# Refining a minibinder against a Bacteroidota outer membrane protein

The target is an outer membrane beta-barrel protein from Bacteroidota.

Target sequence: MIFLITGIKPLFSQDINIRAGVYDFTDIVATEFYIVAPSVFLGYDCLTMSRLKLNVSAGFSYNSIKYNSNRHNLYMIPLFISMIYELPNPESKIKPYAGGGLSFLGKADKNKSLEKTHYSVTYGYHAIGGLYFRIKEKVTLNFDLRYNLLLNPAMEEINISGIISTVGIIIPLGSGKNQKSSRF

Starting binder: GKYEEMEREVRKDVKNPGDRRPLRSFVLFPAHDLYPDFGDKERYYKLLKFAIKYLSKKDKKRFKRVLKEMLKRVRKGNKELRRLLRKLIKEAGK

A model of the two together, with the target as the first chain:
Amino acid sequence: MIFLITGIKPLFSQDINIRAGVYDFTDIVATEFYIVAPSVFLGYDCLTMSRLKLNVSAGFSYNSIKYNSNRHNLYMIPLFISMIYELPNPESKIKPYAGGGLSFLGKADKNKSLEKTHYSVTYGYHAIGGLYFRIKEKVTLNFDLRYNLLLNPAMEEINISGIISTVGIIIPLGSGKNQKSSRF
Amino acid sequence: GKYEEMEREVRKDVKNPGDRRPLRSFVLFPAHDLYPDFGDKERYYKLLKFAIKYLSKKDKKRFKRVLKEMLKRVRKGNKELRRLLRKLIKEAGK
């Protein structure tokens, strides 16, 4: 309820975040199948309220694993809906942040030799920790670390939970004057 | 068909195993990819048992751990896959 009340004021300046890095599986089974997956993410701040942001992030993770005469292509599309809290550090070019929220992930594992694809969709939660680095007044980079905990429904034999480590850039979409204080 | 081709590939590759691929190549992906289409379960088990034989002691130990975790996750109603996993765990312990 409180978020619905605070969400009635739409924000006029919103940011896009482009991140790249790796998806490291934490599950022993998933690690044996896939090892790691290079990843890219696009994030969007839907609402900003002082130090609190509602953020949506979607990604694409891919790896190709060859065994014998067969090749497995792993495709993942993570989707994150997050609340991000920016910690106070007003006198620094470095601003920590933390957050968490809901996770959704679509996976396809294609065996190219057998023309067979295993699909799964799962959901869960994530926790976020990171740092913003102000390079110039309008140029901000970030390091973003996420623990993605996917619930293992009885139908899922391979749990693809993982730790996601990315570096990114934040691109402002609106007029920038009011954004110096709200970004940090 | 598909089983005979996979059997030929497993037997060929076991003669020339990759140093870090035997767990994925001979056991995990074949078991994952082919089990739903498995018509002759005893023949399929014999193929996997043969492939496990060529794993190093280190790979057998890790594979046993992975198989135990998979067994915890397989639905109780899938009795055939659970039986296969228990057999493979026993074989990997040898």

All structures and binding changes here are computed predictions for each variant, not measurements.

## Trial 1

Problem: Tell me what mutating the binder's serine 25 to asparagine, phenylalanine 26 to alanine, phenylalanine 29 to tyrosine and histidine 32 to threonine does to affinity.

Solution: It lowers predicted affinity, so the starting design remains the current lead. The original residues, all in helix 2, cover the target's Phe33, Tyr67, Asn68 and neighbors. Shrinking two may sacrifice packing, but the variant cannot be placed reliably.

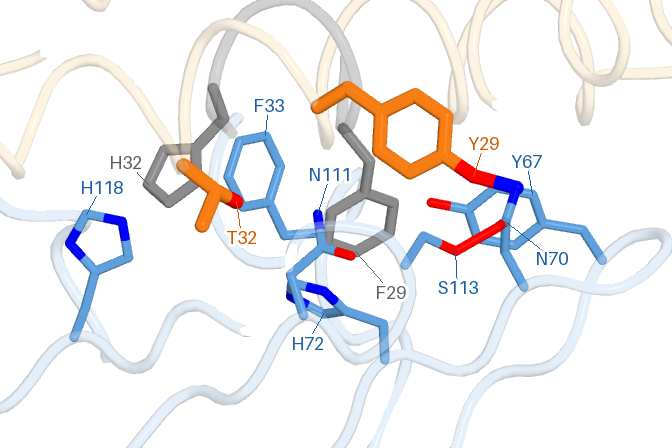
Phenylalanine 29 to tyrosine and histidine 32 to threonine (old side chains gray, new orange), with target Phe33, Tyr67 and His72 (blue). Here and below, any dashes link polar atoms that lie close in one sampled model; a bond that most other predictions lack is treated as absent in the text.

## Trial 2

Problem: Is glutamate 9 to tyrosine with valine 66 to tryptophan likely to strengthen binding?

Solution: No, it is predicted to weaken it. The binder's Val66, in helix 4, nestles against target Ile28, Val29 and Glu32. Tryptophan may be too bulky there, though its position is uncertain.

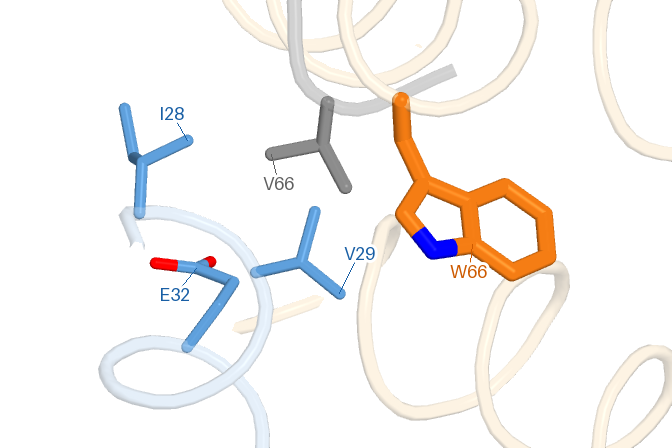
Valine 66 to tryptophan, with target Ile28, Val29 and Glu32.

## Trial 3

Problem: What do leucine 28 to serine and valine 66 to alanine do to affinity?

Solution: They lower predicted affinity sharply, leaving no dependable pose. Both shorten side chains resting on the target helix from Ile28 to Phe33, plausibly removing nonpolar contact.

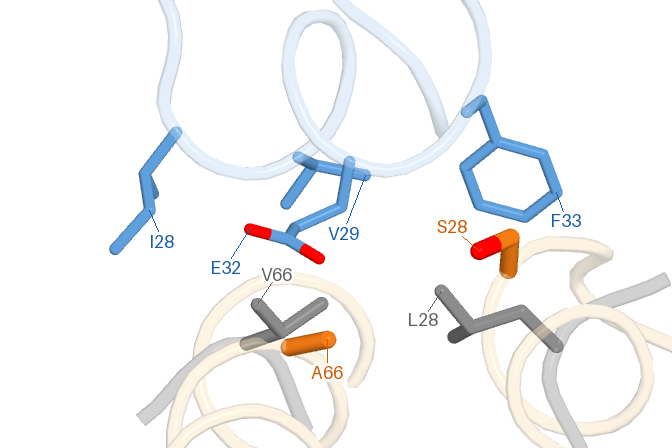
Leucine 28 to serine and valine 66 to alanine, overlaid on the earlier pose, with target Ile28, Val29, Glu32 and Phe33.

## Trial 4

Problem: Does combining leucine 23 to tyrosine, arginine 24 to tyrosine, serine 25 to methionine and leucine 81 to lysine improve binding, or is it a liability?

Solution: Neither; predicted binding is about the same, and the current lead stays. The binder shifts, its Met25 meeting target Glu32, Phe33 and Ile65, and its Lys81 forming salt bridges with target Glu156 and Glu157. Packing lost by binder Phe26, Leu28 and Phe29 may cancel these gains.

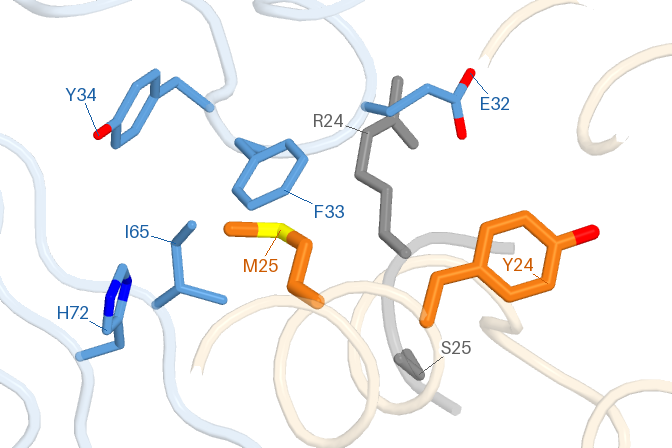
Serine 25 to methionine and arginine 24 to tyrosine, in the variant's pose, with target Glu32, Phe33 and Ile65.

## Trial 5

Problem: Do lysine 2 to glutamate, leucine 28 to lysine, phenylalanine 29 to histidine and proline 36 to tyrosine cost us any binding?

Solution: No, predicted binding gains greatly, and all four mutations enter the current lead. The binder repositions. Where its Pro36 had no lasting contact, Tyr36 hydrogen bonds to target Lys107 and lies against His118 and Ile158. Binder His29 gives up target Phe33 but keeps Ile65, Tyr67 and His72, adding a hydrogen bond to the last.

Binder Lys28 retains only target Glu32, and binder Glu2 merely grazes the surface. The binder's unchanged His32 gains a hydrogen bond to target Asp109. Rings that both pack and hydrogen bond seem to suit this partly polar site, though no mutation is tested alone.

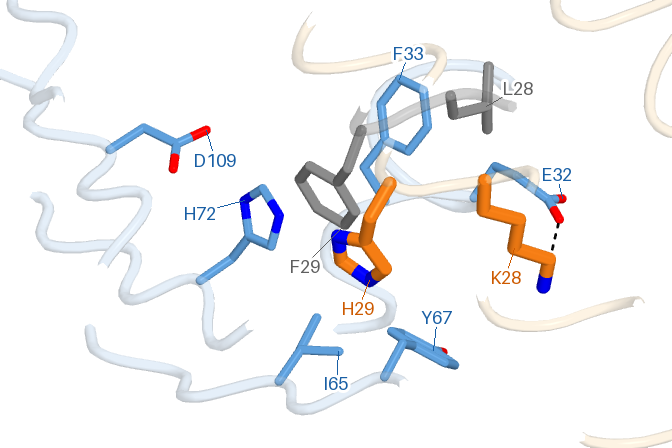
Phenylalanine 29 to histidine and leucine 28 to lysine, with target Glu32, Tyr67 and His72.

## Trial 6

Problem: Is lysine 28 to leucine with aspartate 33 to glutamine predicted to strengthen or weaken binding?

Solution: It is predicted to weaken it. Binder Leu28 regains target Phe33, but binder position 33 trades a hydrogen bond with target Asn111 for contact with Leu114. That trade, or packing lost elsewhere, may outweigh the gain.

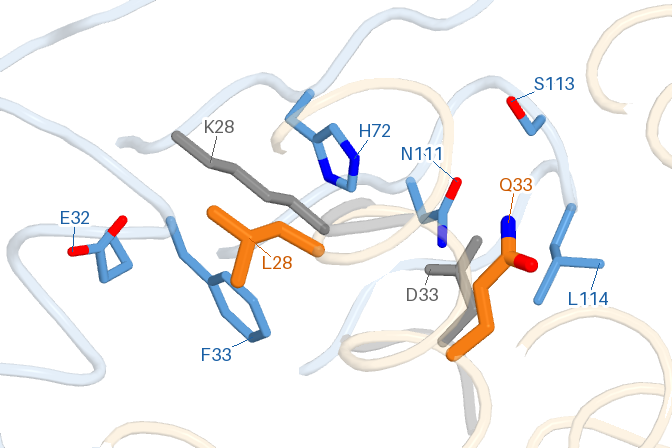
Aspartate 33 to glutamine and lysine 28 to leucine, with target Phe33, Asn111 and Leu114.

## Trial 7

Problem: Tell me what glutamate 5 to proline and histidine 32 to tyrosine do to affinity.

Solution: They lower predicted affinity. The contacts do not explain it, since binder Tyr32 keeps histidine's partners and adds target Tyr34. Proline might destabilize the binder's first helix.

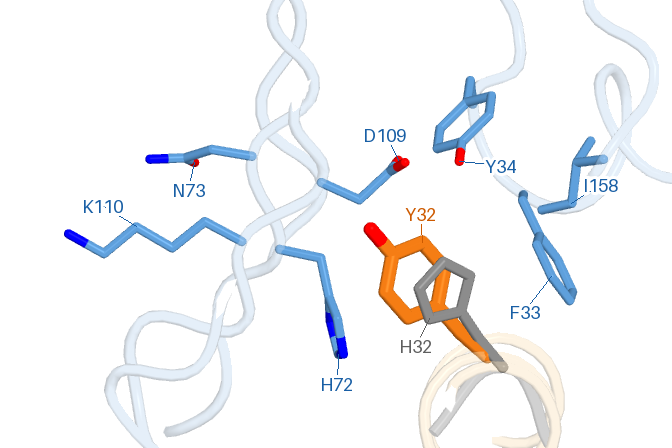
Histidine 32 to tyrosine, with target Phe33, Tyr34, His72 and Asp109.

## Trial 8

Problem: Is tyrosine 36 to glycine with tyrosine 44 to phenylalanine likely to strengthen binding?

Solution: No, it is expected to weaken it greatly, and the pose becomes uncertain. Binder Tyr44 only brushes the target, whereas glycine removes the side chain reaching target Lys107, His118 and Ile158, making it the likelier cause.

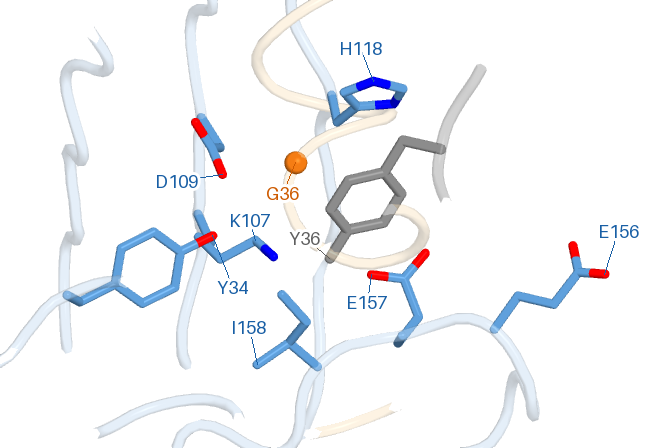
Tyrosine 36 to glycine, overlaid on the earlier pose, with target Lys107, His118 and Ile158.

## Trial 9

Problem: What do glycine 1 to asparagine, serine 25 to isoleucine, tyrosine 35 to arginine and valine 66 to histidine do to affinity?

Solution: They lower computed affinity steeply, with no clear placement. In the current lead, Tyr35 lies on target Glu156 and Ile158, and binder Val66 on a largely nonpolar patch. More polar replacements may suit these spots poorly.

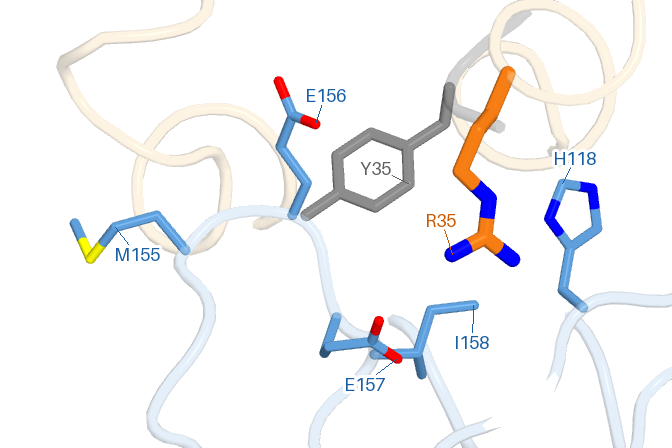
Tyrosine 35 to arginine, overlaid on the earlier pose, with target Glu156, Glu157 and Ile158.

## Trial 10

Problem: Does phenylalanine 26 to tryptophan with arginine 73 to tyrosine improve binding, or is it a liability?

Solution: It is a large predicted liability. Tyrosine cannot reproduce the salt bridge from binder Arg73 to target Asp27, and tryptophan might crowd target Asn68. No reliable structure supports either guess.

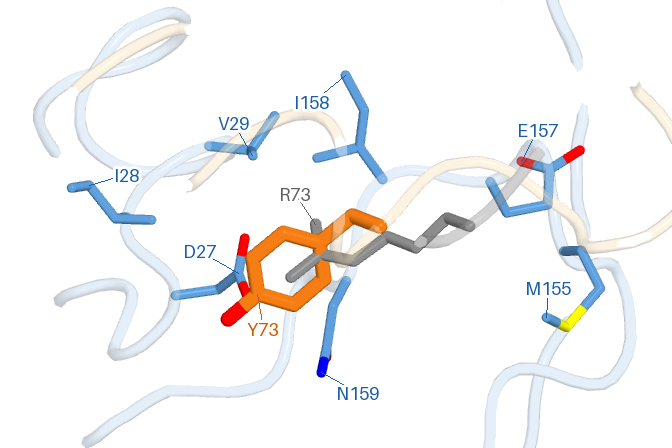
Arginine 73 to tyrosine, overlaid on the earlier pose, with target Asp27 and Asn159.

## Trial 11

Problem: Do glutamate 9 to lysine, alanine 31 to aspartate, histidine 32 to leucine and aspartate 33 to asparagine cost us any binding?

Solution: Yes, much predicted binding is lost, and the new contacts are uncertain. Leucine cannot keep histidine's hydrogen bond to target Asp109, and binder Asp31 would put a charge near target Phe33. Either could contribute.

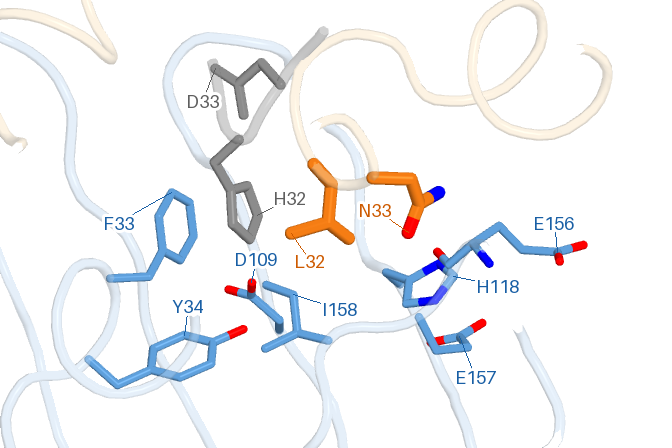
Histidine 32 to leucine and aspartate 33 to asparagine, with target Phe33, Tyr34 and Asp109.

## Trial 12

Problem: Is the variant with alanine 31 to valine, tyrosine 35 to arginine, glycine 39 to serine and glutamate 69 to isoleucine predicted to strengthen or weaken binding?

Solution: It is predicted to weaken it severely. Binder Arg35 forms a salt bridge with target Glu157, and binder Ile69 removes a negative charge beside target Asp27. Yet the binder moves, and its Tyr36 loses its hold on target Lys107 and Ile158. Better charge pairing apparently cannot compensate.

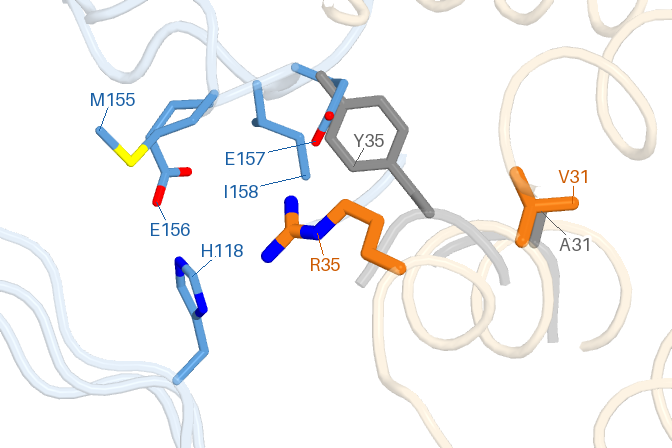
Tyrosine 35 to arginine and alanine 31 to valine, with target Glu157 and Ile158.

## Trial 13

Problem: Tell me what glutamate 5 to aspartate, histidine 29 to glutamine, arginine 75 to tyrosine and leucine 81 to alanine do to affinity.

Solution: They lower modelled affinity. Binder Gln29 hydrogen bonds to target Asn70 but leaves Ile65 and His72. Binder Tyr75 still touches target Glu156, without arginine's salt bridge. Both losses may matter.

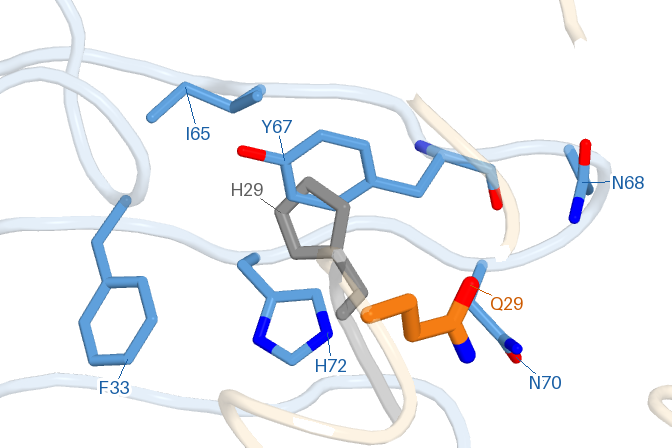
Histidine 29 to glutamine, with target Ile65, Tyr67, Asn70 and His72.

## Trial 14

Problem: Are glutamate 5 to valine, proline 22 to asparagine, methionine 70 to tyrosine and arginine 73 to serine likely to strengthen binding?

Solution: No, predicted binding is far weaker, with no trustworthy pose. Flexible binder Met70 fits against target Val29 and Phe33, where a rigid ring may not. Serine also lacks the reach and charge to pair with target Asp27.

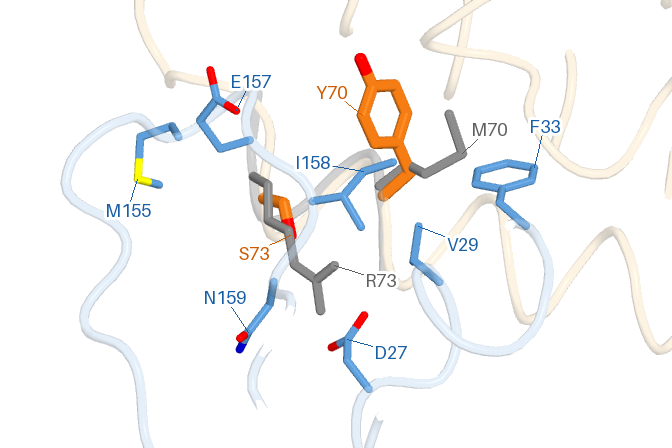
Arginine 73 to serine and methionine 70 to tyrosine, overlaid on the earlier pose, with target Asp27, Val29 and Phe33.

## Trial 15

Problem: What do tyrosine 36 to lysine and arginine 73 to tyrosine do to affinity?

Solution: They lower expected affinity drastically. The geometry is unresolved, but two well-connected side chains disappear, and the new lysine could repel target Lys107.

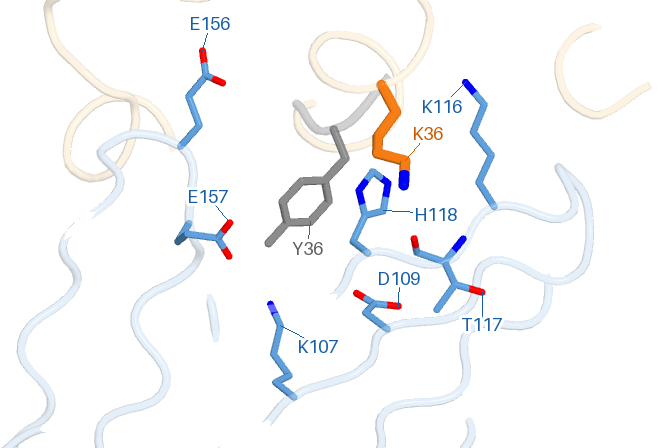
Tyrosine 36 to lysine, overlaid on the earlier pose, with target Lys107, Asp109 and His118.

## Trial 16

Problem: Does aspartate 33 to phenylalanine with tyrosine 36 to tryptophan improve binding, or is it a liability?

Solution: It is a major predicted liability, without a convincing pose. Phenylalanine cannot hydrogen bond to target Asn111, and tryptophan has no hydroxyl for target Lys107. Aromatic bulk alone seems insufficient.

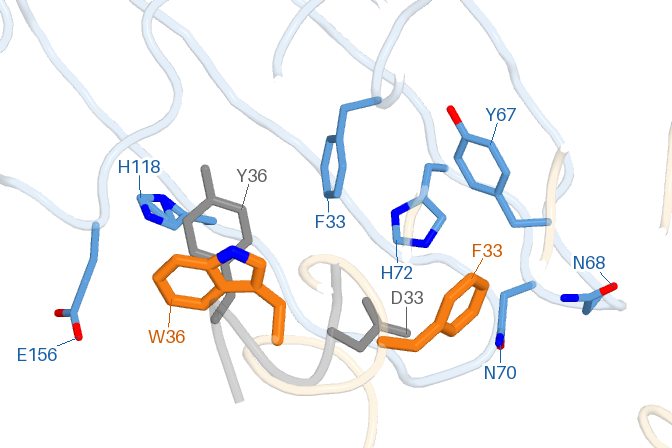
Tyrosine 36 to tryptophan and aspartate 33 to phenylalanine, with target Phe33, Tyr67, His72 and His118.

## Trial 17

Problem: Do phenylalanine 26 to leucine and phenylalanine 38 to tyrosine cost us any binding?

Solution: No, predicted binding gains greatly, and both mutations join the current lead. The binder's loop residue Phe38 touched only target His118. Tyr38 hydrogen bonds to the target's Asp109 side chain and to the backbone of Asp109 and His118, while also resting against Asn111, Lys116 and Thr117.

Binder Leu26 lets go of target Asn68, and binder Arg73 loses its salt bridge to target Asp27, so neither contact appears essential. The added hydroxyl plausibly anchors the loop among polar groups, although the two mutations are not tested separately.

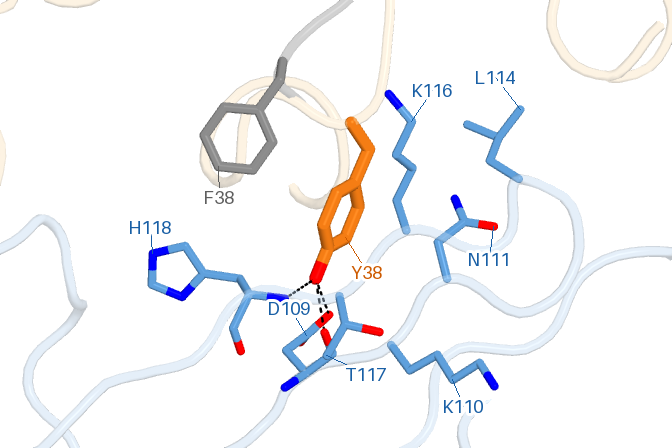
Phenylalanine 38 to tyrosine, in the variant's pose, with target Asp109, Asn111 and His118.

## What the target wants

The best design carries the mutations of trials 5 and 17 and is predicted to bind far better than the start.

Final binder: GEYEEMEREVRKDVKNPGDRRPLRSLVKHPAHDLYYDYGDKERYYKLLKFAIKYLSKKDKKRFKRVLKEMLKRVRKGNKELRRLLRKLIKEAGK

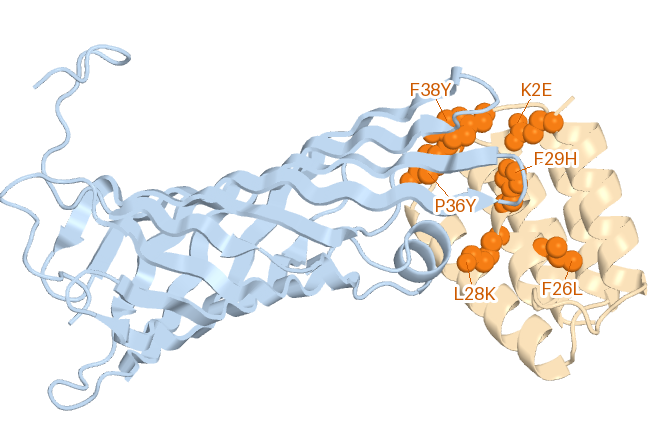
The final complex, with the target pale blue, the binder pale orange and side chains changed from the start as orange spheres.

The predictions favor rings that can also hydrogen bond, along helix 2 and the following loop. Binder Tyr36 engages target Tyr34, Lys107 and Glu157; binder Tyr38 holds target Asp109 and His118; and binder Tyr35 meets target Glu157 and Ile158. Nearby, the binder's His29, His32 and Asp33 hydrogen bond to target Asn70, Asp109 and Asn111, respectively.

Against the target's Ile28, Val29 and Phe33, they favor moderately sized nonpolar side chains, the binder's Val66 and Met70. They also favor keeping binder Arg73 and Arg75 beside the acidic target loop containing Glu156 and Glu157.

Because mutations always come in groups, these preferences are inferences. The predictions argue against stripping hydrogen bonding groups from the central positions, resizing binder Val66, or exchanging interface tyrosines for positive residues, even when a salt bridge is on offer.